# Side-chain substitutions in a minibinder against a Bacillota aldoketomutase

Target, aldoketomutase from Bacillota: MKFDHFNFNVLDLEKSLAFYKEALGLEPVRRKEGDGFTLVYLGDGTGGFALELTWMHGRTEKYDLGEGEFHLALTTADIEAAHKKHEQMGCICFENPAMGIYFIEDPDGYWIEIVPQR

Starting binder, 92 residues: SEIDRRAEKMARRLGRLMSRQNGPAAAAFFGSPEVAAALTEAIRRLMARAAAGEPVPSPEYVEVVEHGDYRLIVLLAKENPRYFINTFERRQ

Structure prediction before any mutation:
Amino acid sequence: MKFDHFNFNVLDLEKSLAFYKEALGLEPVRRKEGDGFTLVYLGDGTGGFALELTWMHGRTEKYDLGEGEFHLALTTADIEAAHKKHEQMGCICFENPAMGIYFIEDPDGYWIEIVPQR
Amino acid sequence: SEIDRRAEKMARRLGRLMSRQNGPAAAAFFGSPEVAAALTEAIRRLMARAAAGEPVPSPEYVEVVEHGDYRLIVLLAKENPRYFINTFERRQ
């Protein structure tokens, strides 16, 4: 078995696409139109694991993320540059400076952990 | 209220992340029901101040939760009322 994707349901597809491109450099690698929904798969340039965004057409109610005890993690080669960018974007939601990692929050409230590359 | 709901959720997420990141002393600290209650109220106060549009940076955007030999310092960042900076340390 191999990891293929993880899904986030989003209220505003274009807002999410702009966020993931600016914050994380993730680009669409596949798009699927269904009856009442759109799927976009975001890649990191490796051709492997993708973040799936699901946009349900016409939905306006905020998704209930439950306890929110889940997150996506990405590594970066330059965590200081990433932190400066995310601080300027205003998307940082959690930081423990002693640990050298932090989290950002996407437009729908999904948490992403930013980790220094080894 | 919406702030109360958000504060409870944030306090749980913050406590669990800090517990996992800072070793056995943090696990004991954040596992305490007294700390959980105090942290929820501290987060609620920070969120309420931010919602009221109060000026930052200021000491008023800092909360301290103490229990035993340890403390948690929670700072709400000036530019982003969702940005919590968390420092767990031994009390002096």

The target site combines an aromatic surface (F94, F103, W111), a glycine-rich acidic loop (G66 to E69) and a strand edge (C93 to E95). Binder helix 1 lies across the first two, and binder strand 3 pairs with the third. All structures and binding effects described here are computed, and none has been measured. Each step makes substitutions in the binder and is compared with the baseline, the best design so far.

## Helix 1 and strand 3

Step 1, L14T with L17E and I85P, ranks far worse, and no reliable complex is predicted. In the baseline, helix residues L14 and L17 cover target F94, with L17 also reaching F103 and W111, while strand residue I85 meets target P97. Polar groups probably suit the aromatic surface poorly, and proline may distort the strand.

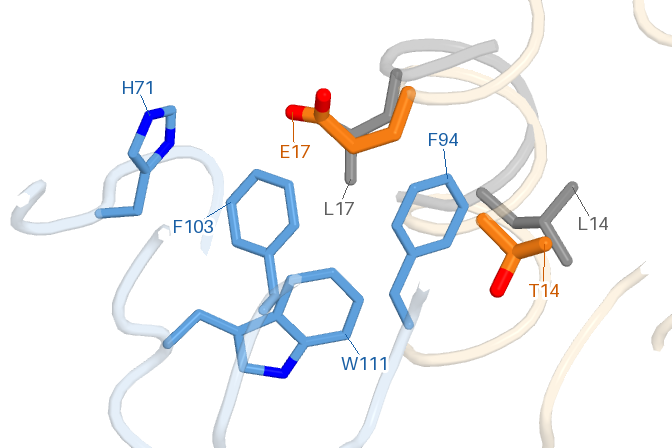
L17E and L14T near target F94, F103 and W111, with old side chains gray, new ones orange and target residues blue. Here and below, any dashes link polar atoms that lie close in one sampled model; some don't hold up in repeat predictions, and the text doesn't count them.

In step 2, M18A and F84L greatly underperform in silico, leaving the pose uncertain. Alanine would shorten the helix's reach toward target F94 and N96. Binder F84 pairs with target C93 and E95 through its backbone, which leucine could also do.

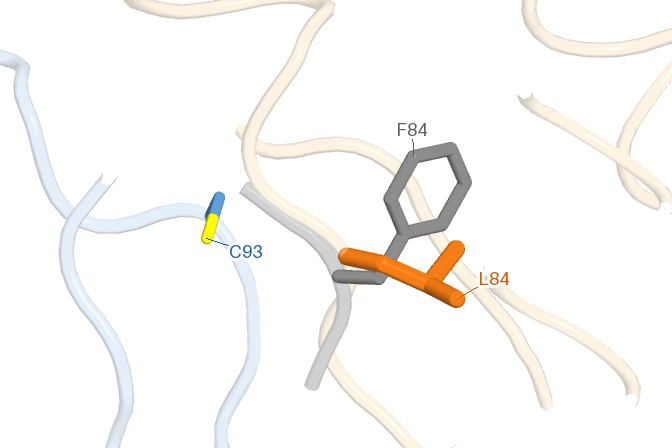
F84L beside target C93.

Step 3 combines R13N and I85A and ranks far worse, without a dependable pose. Helix residue R13 hydrogen-bonds to the target G68 backbone and rests against W111. Asparagine may be too short for both roles, and alanine offers target P97 less surface.

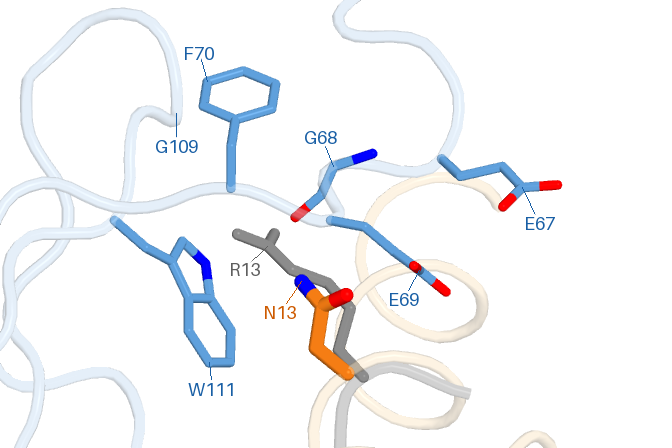
R13N near target G68 and W111.

R13H, R16N and Q21R, all in helix 1, rank worse in step 4. The binder cannot be placed with confidence. The substitutions remove R16's salt bridge to target E69 and replace the hydrogen-bond partners of target G68 and N96, plausibly weakening the helix's polar anchoring.

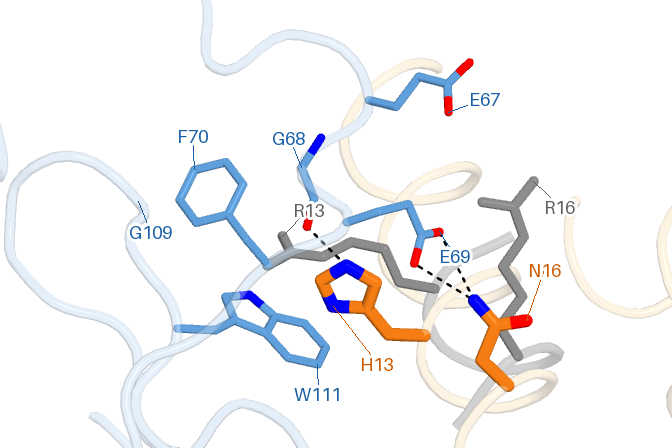
R13H and R16N near target E67, G68, E69 and W111.

Step 5, L14D with R16Q, underperforms by a wide margin in silico, again with no reliable pose. Aspartate would put a charge against target F94, and neutral glutamine cannot form a salt bridge with target E69. The starting design remains the baseline.

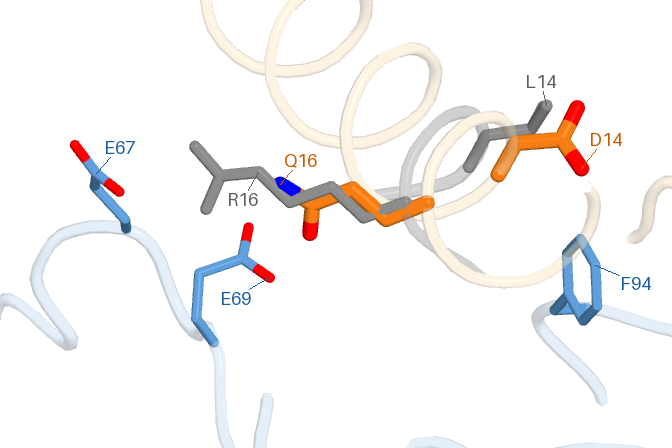
R16Q and L14D near target E67, E69 and F94.

## The loop before strand 3 and the interface margins

Step 6 introduces P24E, E34R and Y83H and far outperforms the baseline in silico. Positions 24 and 34, in helices 2 and 3, make no lasting target contact before or after. In the loop, histidine keeps tyrosine's packing on target I92 and E95 and its hydrogen bond to E95, but loses the bond to the target's own H83. Binder I85 gains contact with target E95. These small differences do not explain the gain, and no single substitution can be credited. All three enter the baseline.

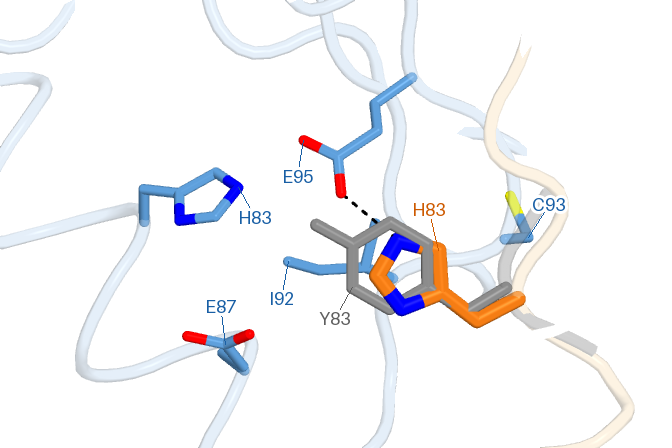
Y83H among target H83, I92 and E95.

With R12L, R20N and N22R, step 7 ranks far worse and yields no trustworthy complex. These helix 1 positions only graze the target, at E67 and E69, H71, and N96 and M99 respectively, so their contacts leave the size of the drop unexplained.

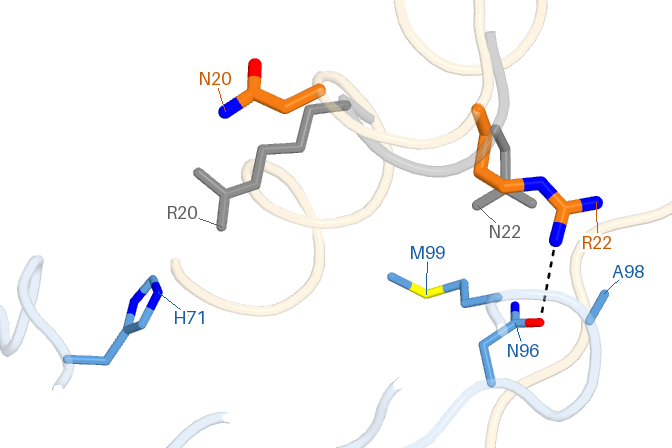
N22R and R20N near target H71, N96 and M99.

M18F, R20L and R82K rank far worse in step 8, with the pose unresolved. A rigid ring may fit less well than methionine against target F94 and N96. Binder R20 is peripheral, and lysine retains the charge with which loop residue R82 pairs with target E105.

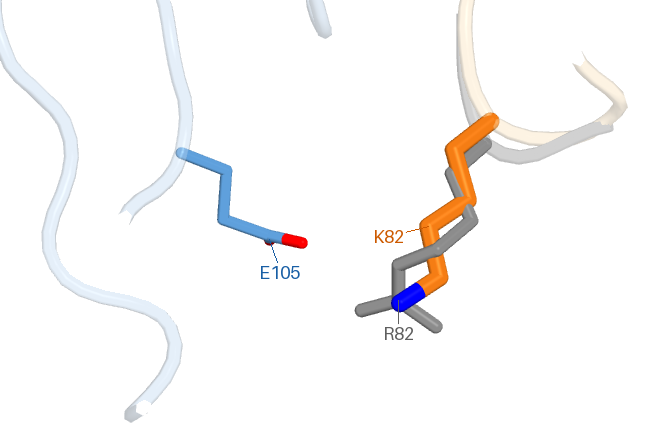
R82K beside target E105.

## The contact face of helix 1

Step 9, K9L with R13V, greatly underperforms in silico. L9 touches target G68 and V13 still meets W111, but neither side chain can hydrogen-bond, and the bonds to the target G66 and G68 backbones disappear. Binder Q21 also loses its bond to target N96. New salt bridges, from binder R6 to target E105 and binder R12 to target E69, apparently do not compensate.

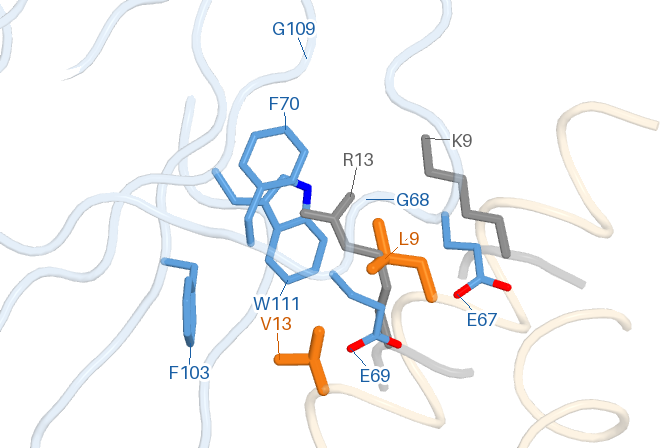
R13V and K9L near target E67, G68 and W111.

In step 10, R13Q and L17F rank far worse. Q13 keeps target W111 but releases G68, while F17 keeps target F94 and F103 and trades W111 for M99. Binder K9, M18 and Q21 also lose contacts, despite gains at R12 and N86, suggesting that the helix sits less well.

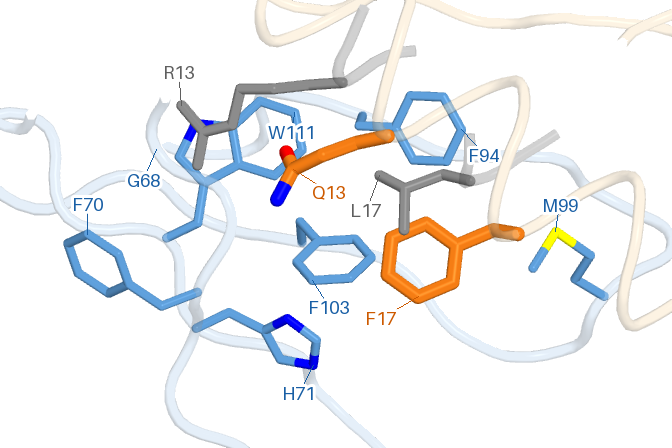
R13Q and L17F near target G68, F94, M99, F103 and W111.

Step 11 tests K9T, L17F and R82E, which rank far worse and give no dependable pose. Threonine probably cannot reach target G66, phenylalanine may crowd the aromatic surface, and glutamate would face a like charge at target E105.

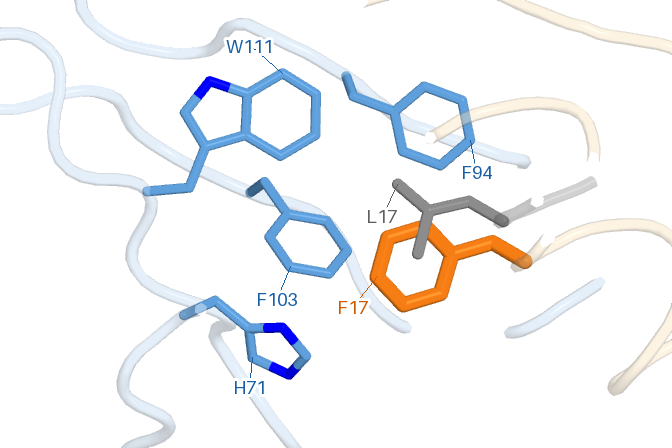
L17F near target F94, F103 and W111.

L17T with F84Y underperforms in silico in step 12. Threonine still touches target F94 and F103 but no longer W111, whereas Y84 preserves the strand pairing. Reduced coverage of the aromatic surface is a plausible cause, though it is not isolated.

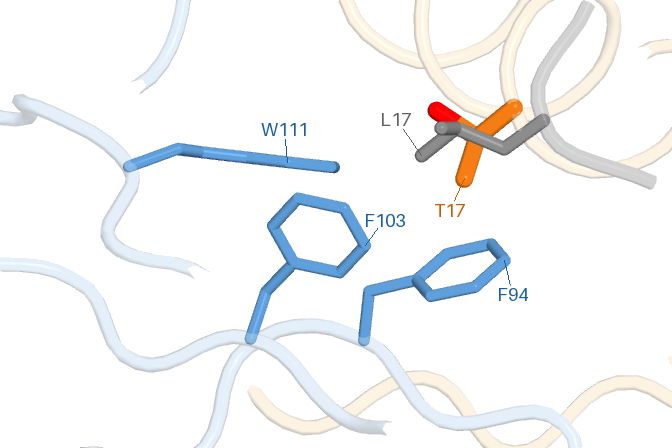
L17T near target F94, F103 and W111.

Step 13, R13L with L14A, ranks far worse. The pose shifts, bringing L13 onto target F94, F103 and W111 while A14 stays on F94. Hydrogen bonds to target G66, G68 and N96 are lost, as is binder M18's contact with F94. Extra hydrophobic contact at position 13 and a salt bridge from binder R6 to target E105 seem insufficient replacements.

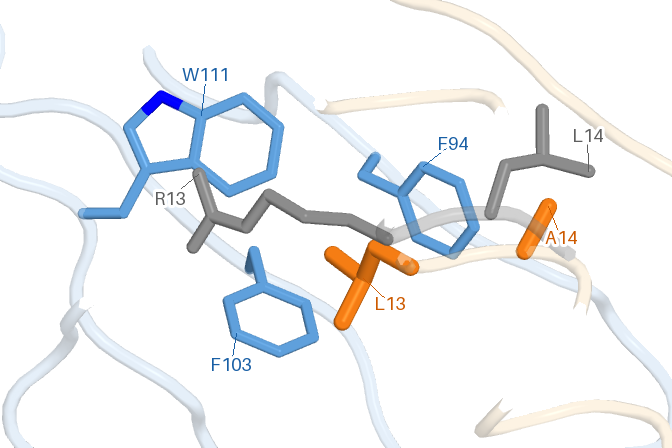
R13L and L14A near target F94, F103 and W111, with the old binder laid onto the new pose.

## Strand 3 and neighbouring contacts

R20H, Q21P and F84L underperform heavily in silico in step 14, and no reliable complex emerges. Baseline Q21 lies against target F94 and I101 and hydrogen-bonds to N96. Proline removes that amide and may disrupt helix 1. F84L appeared in step 2 as well, so it may contribute.

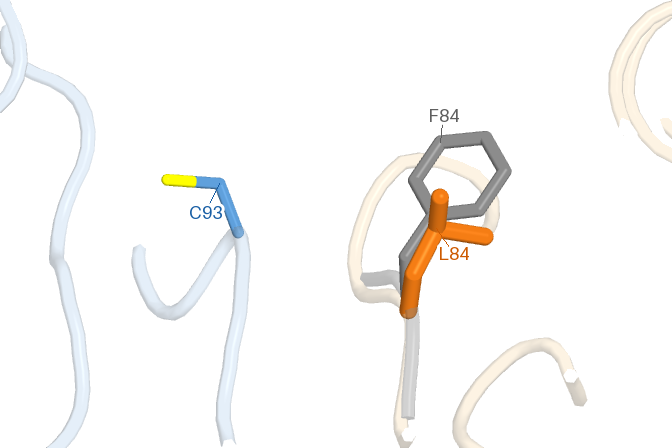
F84L next to target C93.

Step 15, R16K with F84T, ranks worse. K16 keeps the salt bridge to target E69, and T84 keeps the backbone pairing with target C93 and E95. The contacts do not account for this result.

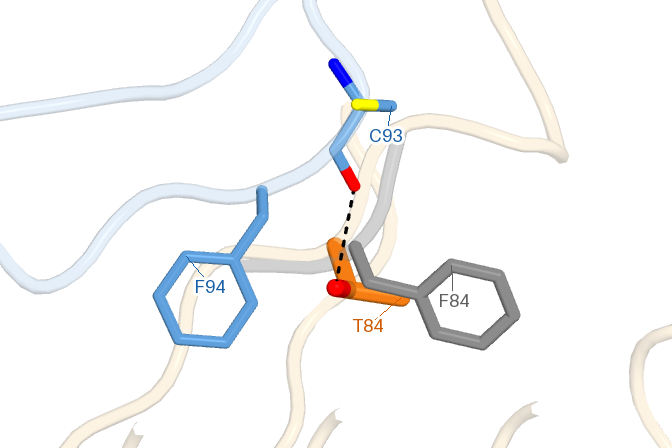
F84T beside target C93 and F94.

In step 16, R82L and I85F rank far worse, leaving the binder's placement uncertain. Leucine cannot pair with the charge of target E105, and phenylalanine may be too bulky where isoleucine meets target E95 and P97.

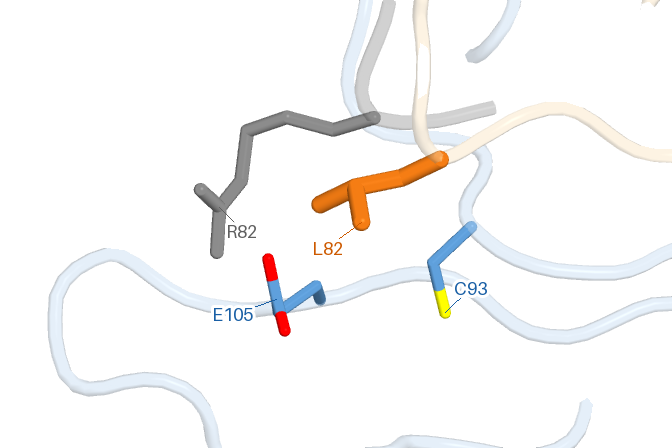
R82L near target C93 and E105.

Step 17 makes the loop substitutions N80D and R82H and underperforms in silico. D80 loses asparagine's hydrogen bond to the target G90 backbone, and the shorter, mostly neutral H82 loses the salt bridge to target E105. Both now only brush the target, which probably outweighs a new salt bridge from binder R16 to target E67.

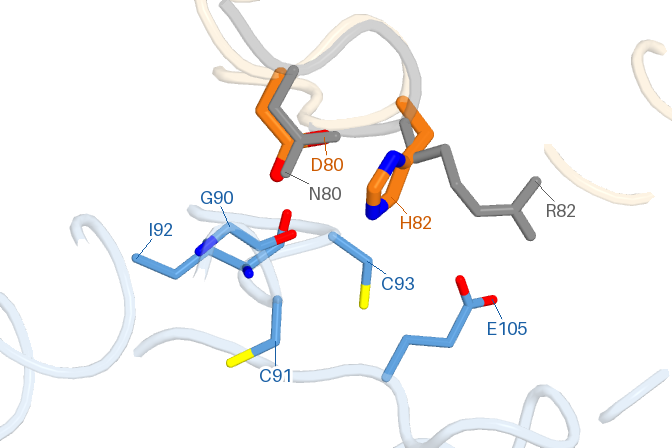
N80D and R82H near target G90, I92 and E105.

A77P with R82K outperforms the baseline in silico in step 18. K82 preserves the salt bridge to target E105, and position 77, in strand 2, remains without steady target contact. Binder I85 loses its contact with target E95. Proline may stiffen the approach to the loop, but the contacts do not explain the gain. Both substitutions are kept, and lysine's acceptance here suggests that M18F or R20L drove the loss in step 8.

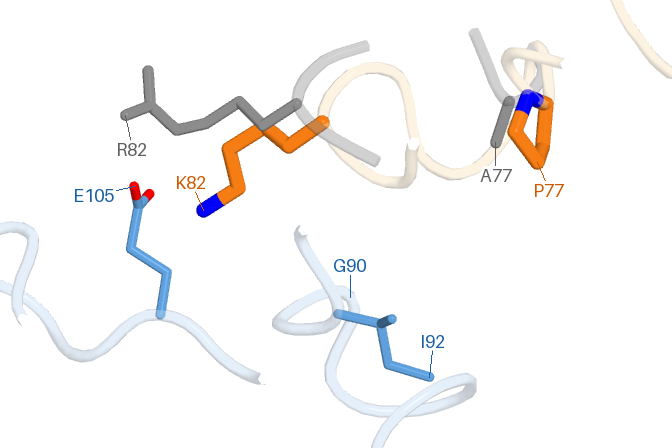
R82K and A77P near target G90, I92 and E105.

## The complete interface

The best design carries P24E, E34R, A77P, R82K and Y83H. It ranks far better than the start, and its interface is predicted with confidence.

Final binder: SEIDRRAEKMARRLGRLMSRQNGEAAAAFFGSPRVAAALTEAIRRLMARAAAGEPVPSPEYVEVVEHGDYRLIVLLPKENPKHFINTFERRQ

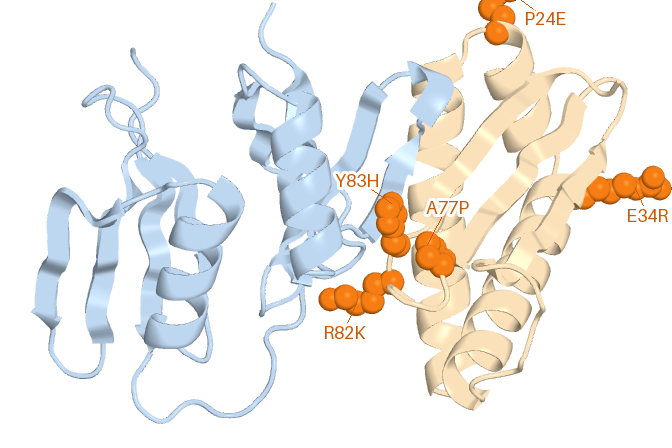
The final complex, with the target pale blue, the binder pale orange and side chains that differ from the start as orange spheres.

Because every step combines substitutions, preferences at single positions are inferences. The predictions favor flexible hydrophobic side chains, binder M10, L14, L17 and M18, over target F94, F103 and W111. They favor long, positive side chains along the acidic loop, with binder K9 and R13 bonding to the target G66 and G68 backbones and R16 pairing with E69. The amide of binder Q21 anchors the helix at target N96.

On the other side, the predictions favor binder F84 and N86 pairing with the target strand, I85 against target P97, and binder N80 donating a hydrogen bond to the target backbone. Position 82 suits lysine or arginine facing target E105, and position 83 suits a hydrogen-bonding ring beside target I92 and E95. The predictions argue against charged, small or bulky replacements on the helix's hydrophobic face, hydrophobic replacements for its polar anchors, loss of positive charge at 82, and proline within helix 1 or strand 3.